# Shaping a minibinder against a YbaK domain protein

The target, a YbaK/aminoacyl-tRNA synthetase-associated domain-containing protein: MNTQDLYENNIKLLKSLNVQFKECTSEPVLSYETAEKVRKEFGLTGTESKSLFLKAKDGKYYMFVSVEGKRADFEKIKDKLGVKISVASQEELKSQTGCEPYCAIPFGYPKEITILIDPEIYNQQKFIFSPGPTEKTIEIAGKDVEIIFSALPNNKIRL

The starting binder, 65 residues long: MTLDELLKELEKATSPEEEIEIAKEMIKEAKGIEELEQFILQNASSPMEARIFRAALKKVLEEEQ

The site spans the target's helical Tyr32, the strand from Glu48 to Leu52, nearby Phe74 and Val87, and loops carrying Gly69, Arg71 and Tyr102. The binder meets it mainly with helices 3 and 4 and the loop between them.

Every structure and outcome here is computed, and none is measured in an assay. Each variant is compared with the working design, the best so far. All swaps are in the binder.

## 1. Met48→Arg

Met48, in helix 4, rests against target Val29, Ala35 and Glu48. What is the expected effect of Met48→Arg?

Prediction: Binding is likely comparable, so Met stays. Arg keeps those contacts and forms a salt bridge with target Glu48, but repulsion from nearby target Arg39 may cancel the benefit.

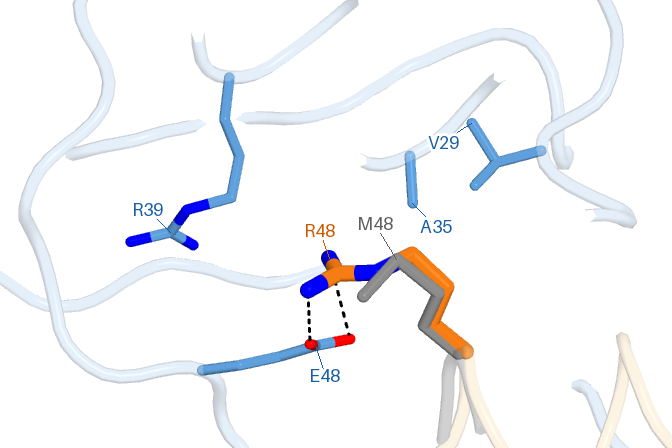
Met48→Arg beside target Val29, Ala35, Arg39 and Glu48, with the old side chain gray, the new one orange and the target's residues blue. These views use one predicted model apiece and draw its polar contacts as dashes; only those that persist from model to model count as bonds in the text.

## 2. Glu19→Gln

Glu19, in helix 2, hydrogen-bonds to the backbone of target Tyr32. Does Glu19→Gln enhance binding?

Prediction: No, binding looks unaltered, and Glu stays. Gln makes no lasting target contact, while binder Glu37 gains a hydrogen bond to target Tyr102. The lost bond seems dispensable here, or is offset.

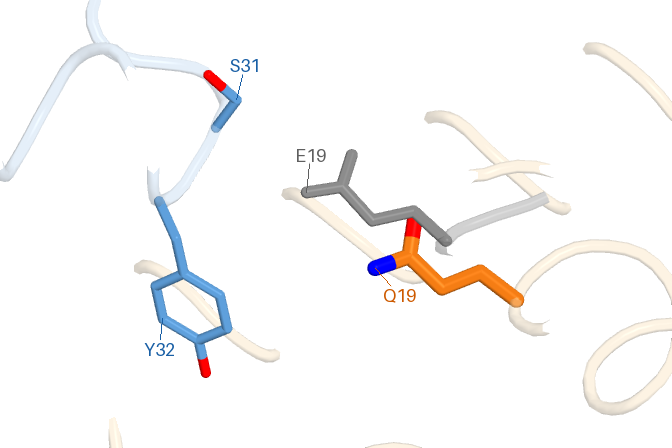
Glu19→Gln near target Ser31 and Tyr32.

## 3. Gln42→Leu and Pro47→Asp

Gln42, in helix 3, touches target Phe74 and Val87 and bonds through its backbone to target Lys50. Pro47, early in helix 4, lies against target Ser49 and Lys50. Which binds more strongly, the working design or a variant with Gln42→Leu and Pro47→Asp?

Prediction: The variant appears far stronger, and both swaps carry forward. Leu keeps Gln's contacts with a greasier side chain. Asp hydrogen-bonds to target Ser49 and Ser51, including their backbones, and binder Leu41 gains a backbone bond to target Lys50. Leu plausibly suits the hydrophobic patch, and replacing proline supplies a backbone NH for the strand, but neither swap can be credited alone.

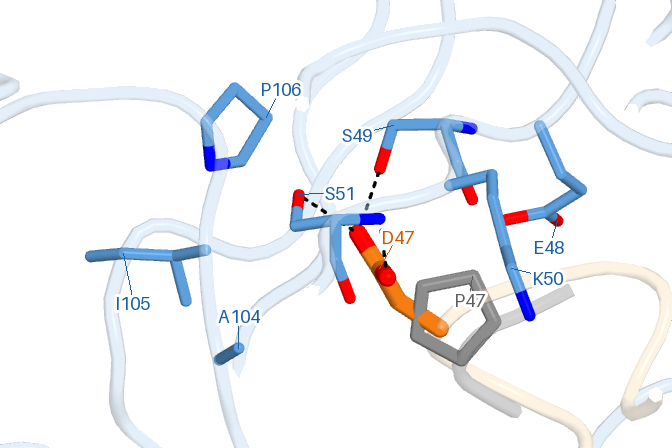
Pro47→Asp with target Glu48 to Ser51 and Ala104 to Pro106.

## 4. Glu37→Tyr and Phe53→Trp

Glu37 in helix 3 and Phe53 in helix 4 both contact target Tyr102. How should Glu37→Tyr with Phe53→Trp affect binding?

Prediction: It is likely impaired, and both are dropped. Tyr still meets target Tyr102, but Trp instead touches and hydrogen-bonds to target Tyr32. Binder Leu41 loses target Lys50 and Val87, and binder Arg54 loses target Pro101. The added bulk may unsettle the helices.

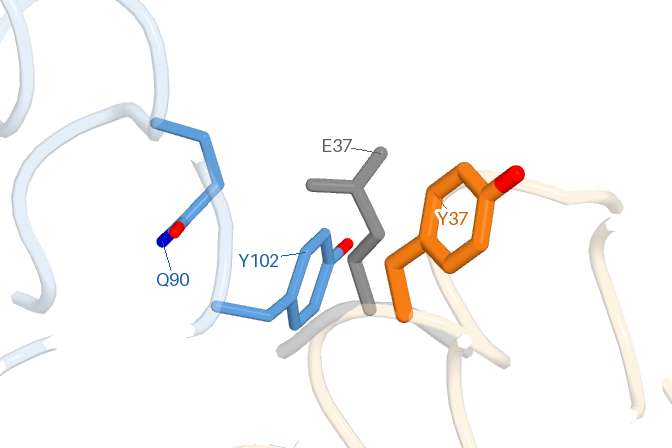
Glu37→Tyr beside target Gln90 and Tyr102.

## 5. Ser45→Thr

Ser45, in the loop between helices 3 and 4, makes a backbone-to-backbone hydrogen bond with target Gly69. Does Ser45→Thr improve binding?

Prediction: No change is apparent, so Ser remains. Thr keeps the bond and touches target Glu68, while binder Met48 loses target Glu48. A bond between backbones probably tolerates either small side chain.

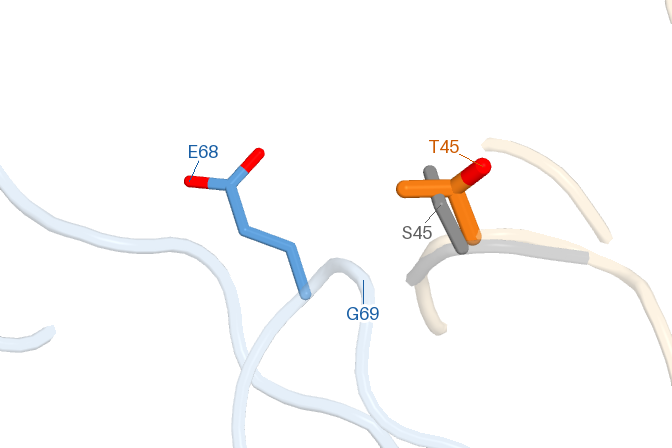
Ser45→Thr beside target Glu68 and Gly69.

## 6. Leu10→Val and Leu41→Met

Leu10, in helix 1, only grazes target Tyr32. Leu41, in helix 3, contacts target Val87, Gln90 and Tyr102 and bonds through its backbone to target Lys50. How does Leu10→Val with Leu41→Met rank?

Prediction: The working design binds more strongly and keeps both leucines. Val makes contact with target Tyr32, but Met loses target Val87 and Lys50. Branched Leu may fit position 41 better than flexible Met, though either swap could be responsible.

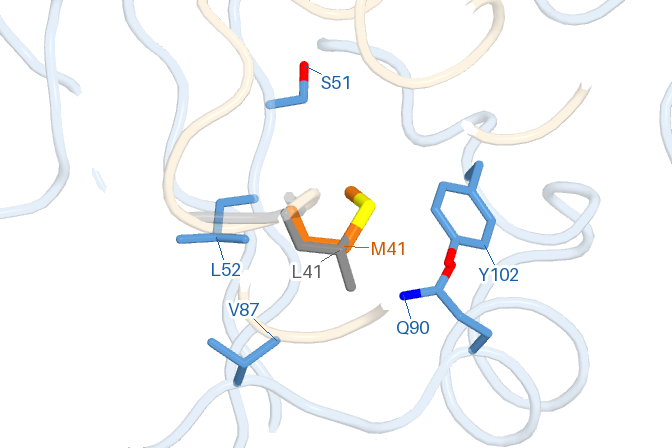
Leu41→Met among target Ser51, Leu52, Val87, Gln90 and Tyr102.

## 7. Glu19→Leu

Glu19 now lies against target Ser31 and Tyr32, bonding to the latter's backbone. What outcome is expected from Glu19→Leu?

Prediction: Binding is likely weaker, so Glu stays. Leu touches both residues but cannot make the bond, and binder Leu41 loses target Lys50 and Val87. Gln lost the same bond harmlessly in the starting design, so the trouble may be a nonpolar group beside polar backbone.

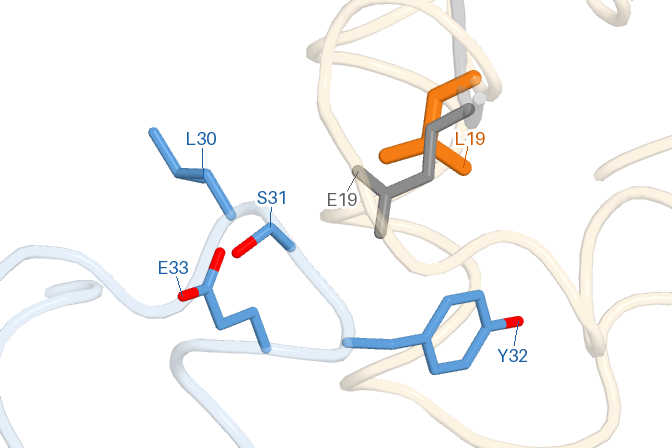
Glu19→Leu beside target Leu30, Ser31, Tyr32 and Glu33.

## 8. Asp47→Asn

Asp47 lies along target Ser49, Lys50 and Ser51, hydrogen-bonding to both serines. Does Asp47→Asn strengthen binding?

Prediction: No, it looks unchanged, and Asp stays. Asn gives up target Ser49 but still bonds to the backbone of target Ser51, suggesting that negative charge is optional here. Binder Leu41 again loses target Lys50 and Val87, so that loss alone need not be costly.

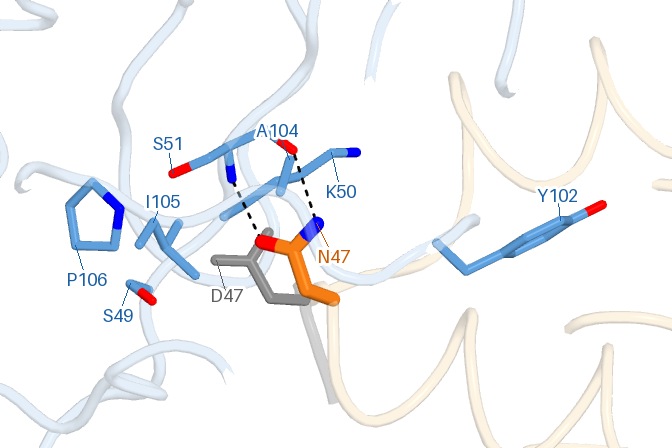
Asp47→Asn with target Ser49 to Ser51, Tyr102 and Ala104 to Pro106.

## 9. Leu10→Phe

Leu10 just brushes target Tyr32. Which binds more strongly, Leu10→Phe or the working design?

Prediction: The variant appears stronger and becomes the working design. Phe settles against target Tyr32. Val also touched that residue, in a variant that fared worse, so the gain may come from the broad aromatic surface more than from contact as such.

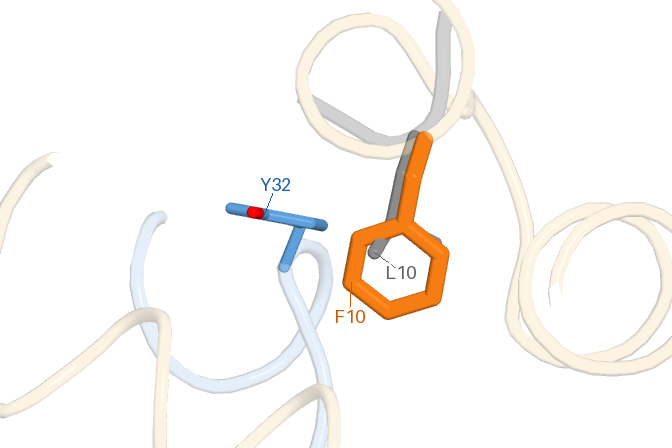
Leu10→Phe beside target Tyr32.

## 10. Glu49→Asp

Glu49, in helix 4, rests against target Tyr32, currently without a hydrogen bond. What should Glu49→Asp do?

Prediction: Binding is likely improved, and Asp carries forward. It both touches and hydrogen-bonds to target Tyr32, which binder Glu11 now reaches too. The shorter, less flexible side chain probably holds its carboxylate in a better place for the tyrosine's hydroxyl.

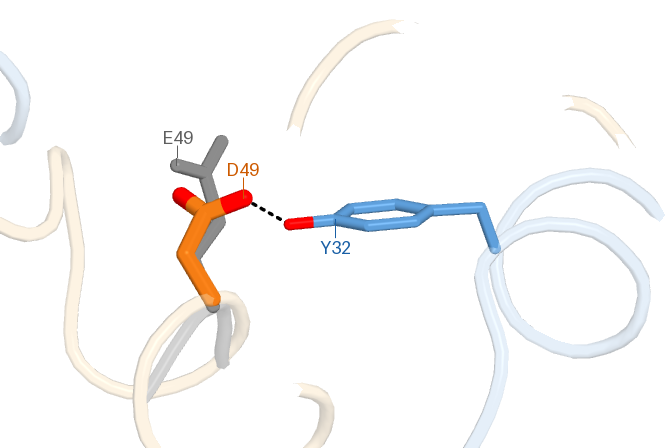
Glu49→Asp beside target Tyr32.

## 11. Ala55→Met

Ala55, in helix 4, touches target Leu30. Does Ala55→Met enhance binding?

Prediction: No, binding appears unaltered, and Ala stays. Met reaches the same residue and nothing new, so its extra length may point mostly into solvent.

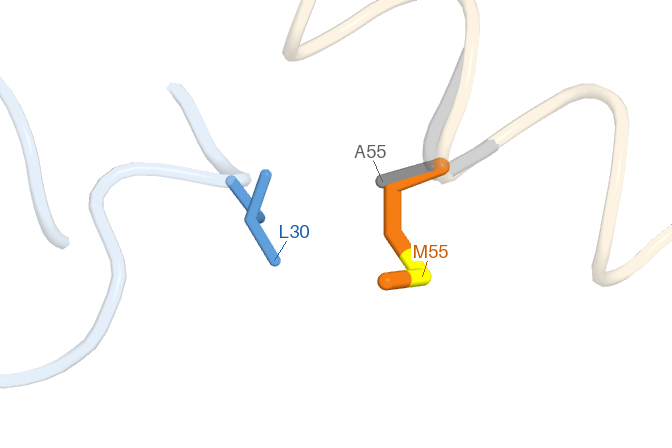
Ala55→Met beside target Leu30.

## 12. Pro16→Arg and Glu19→Pro

In helix 2, Pro16 skims target Ser31 and Glu33, while Glu19 contacts target Ser31 and bonds to the backbone of target Tyr32. How does Pro16→Arg with Glu19→Pro rank?

Prediction: The working design is stronger and is retained. Neither new residue keeps a stable target contact, and binder Glu11 loses target Tyr32. Proline is nonpolar and can distort a helix, but its effect cannot be separated from Arg's.

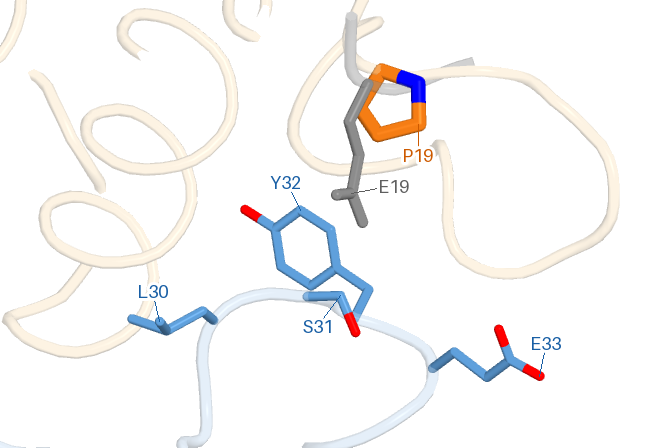
Glu19→Pro near target Leu30, Ser31, Tyr32 and Glu33.

## 13. Ala55→Trp and Leu57→His

In helix 4, Ala55 meets target Leu30 and Leu57 lightly brushes target Tyr102. What is expected from Ala55→Trp with Leu57→His?

Prediction: Binding is likely comparable, and neither is adopted. Trp still meets only target Leu30, and His has no persistent target partner. Both positions seem to lie at the forgiving rim of the interface.

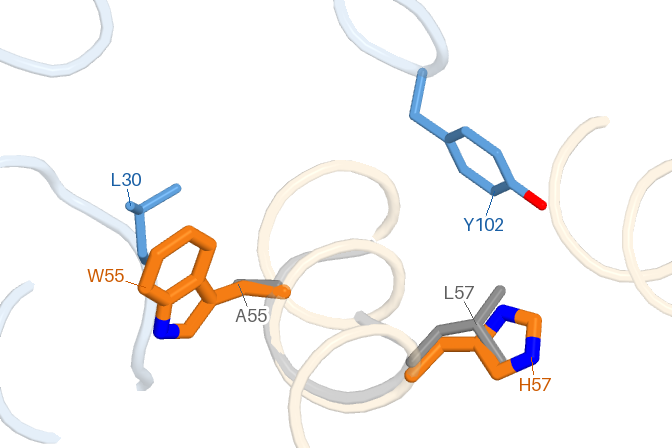
Ala55→Trp and Leu57→His with target Leu30 and Tyr102.

## 14. Asp47→Ser

Asp47 hydrogen-bonds to the side chains and backbones of target Ser49 and Ser51. Does Asp47→Ser improve binding?

Prediction: No, it looks about the same, so Asp remains. Ser keeps only the bonds to the target's backbone. Asp, Asn and Ser all bond to the backbone of target Ser51 and none is proline, which may be what counts.

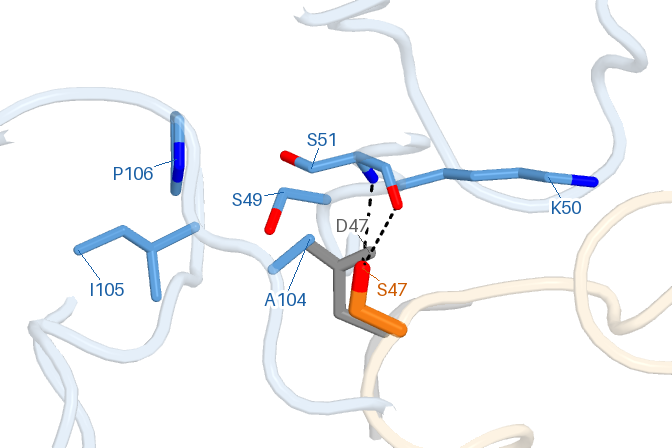
Asp47→Ser with target Ser49 to Ser51 and Ala104 to Pro106.

## 15. Asp49→Gln

Asp49 touches and hydrogen-bonds to target Tyr32. Which ranks higher, Asp49→Gln or the working design?

Prediction: The working design binds more strongly, so Asp stays. Gln loses the bond and hardly reaches target Tyr32, and binder Glu11 loses that contact too. Gln is as long as Glu, so both results point to a preference for a short acceptor.

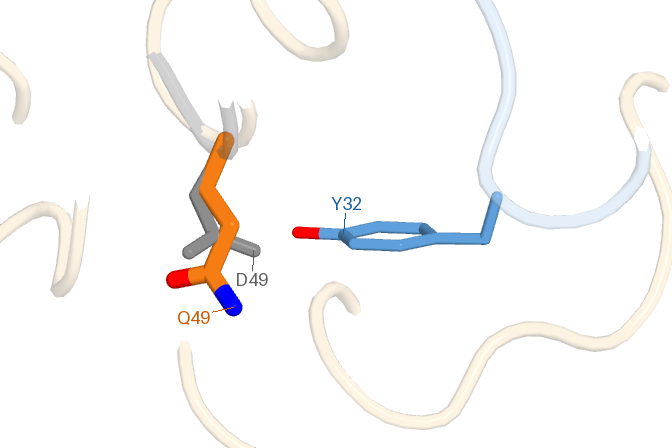
Asp49→Gln near target Tyr32.

## 16. Glu11→Met and Ala55→His

Glu11, in helix 1, lies against target Tyr32, and Ala55 against target Leu30. How should Glu11→Met with Ala55→His fare?

Prediction: Binding is likely similar, and both are set aside. Each keeps its partner, suggesting that neither position demands a particular chemistry. Binder Arg54 gains a salt bridge with target Glu100 and binder Ser45 another bond to target Gly69, without evident benefit.

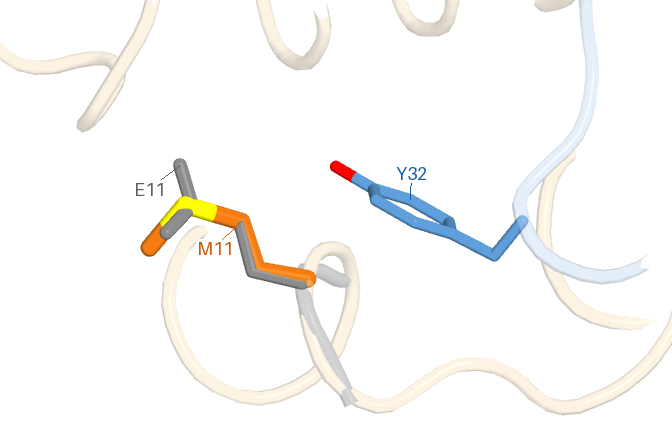
Glu11→Met beside target Tyr32.

## 17. Glu21→Ser

Glu21, in helix 2, has no lasting contact with the target. Does Glu21→Ser enhance binding?

Prediction: No, binding looks unaltered, and Glu stays. Ser makes no lasting contact either, so the position is probably outside the interface.

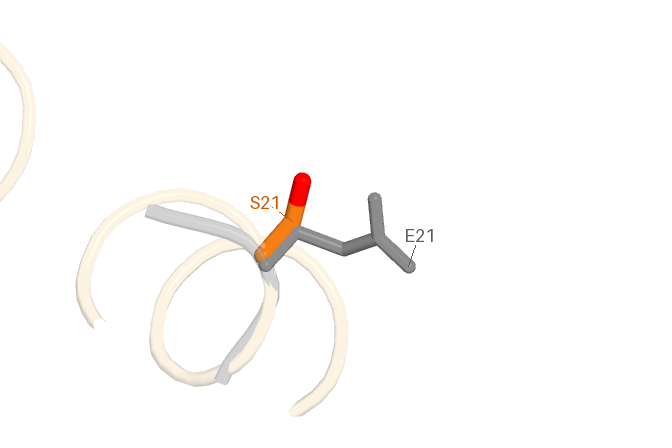
Glu21→Ser, with no target residue close enough to draw.

## 18. Asn43→His

Asn43, in helix 3, hydrogen-bonds to target Arg71. Which binds more strongly, Asn43→His or the working design?

Prediction: Neither; they look equivalent, and Asn stays. His keeps the bond and also leans against target Arg71, so either hydrogen-bond acceptor seems to serve.

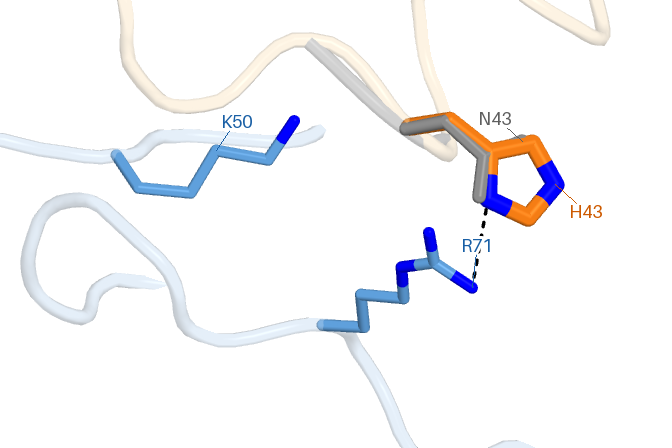
Asn43→His beside target Lys50 and Arg71.

## The final design

The best design overall is the variant from trial 10, carrying Leu10→Phe, Gln42→Leu, Pro47→Asp and Glu49→Asp. It is predicted to bind far better than the start, and its interface is modelled with confidence.

Its sequence: MTLDELLKEFEKATSPEEEIEIAKEMIKEAKGIEELEQFILLNASSDMDARIFRAALKKVLEEEQ

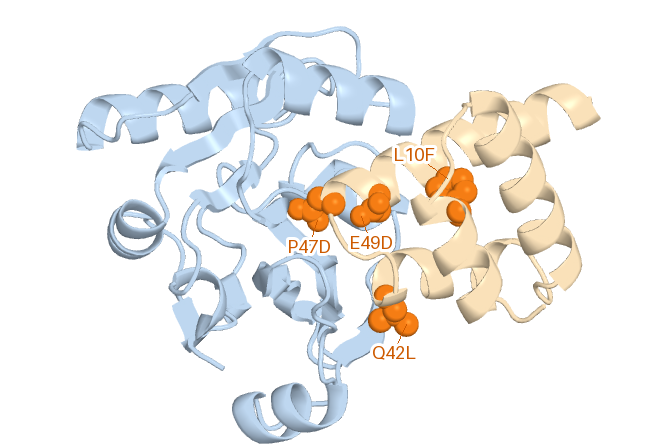
The whole final complex, with the target pale blue, the binder pale orange and the side chains that differ from the start as orange spheres.

## What does this target want from a binder?

The predictions favor a binder whose residues 41 to 47 hydrogen-bond, largely through backbone, to target Ser49, Lys50, Ser51 and Gly69. The largest predicted gain pairs hydrophobic Leu42, against target Phe74 and Val87, with Asp in place of proline at 47, where small polar Asn or Ser does about as well. Binder Leu41 bridges target Val87 and Tyr102, and position 43 offers an acceptor to target Arg71.

Around target Tyr32, the predictions favor aromatic Phe at binder position 10, short Asp at 49 and a polar residue at 19. Binder positions 11, 21, 45, 48, 55 and 57 tolerate the swaps tried but show no gain from them.

The predictions argue against Leu at 19 and the longer Glu or Gln at 49. They also disfavor Tyr37 with Trp53, Val10 with Met41, and Arg16 with Pro19, though only as pairs.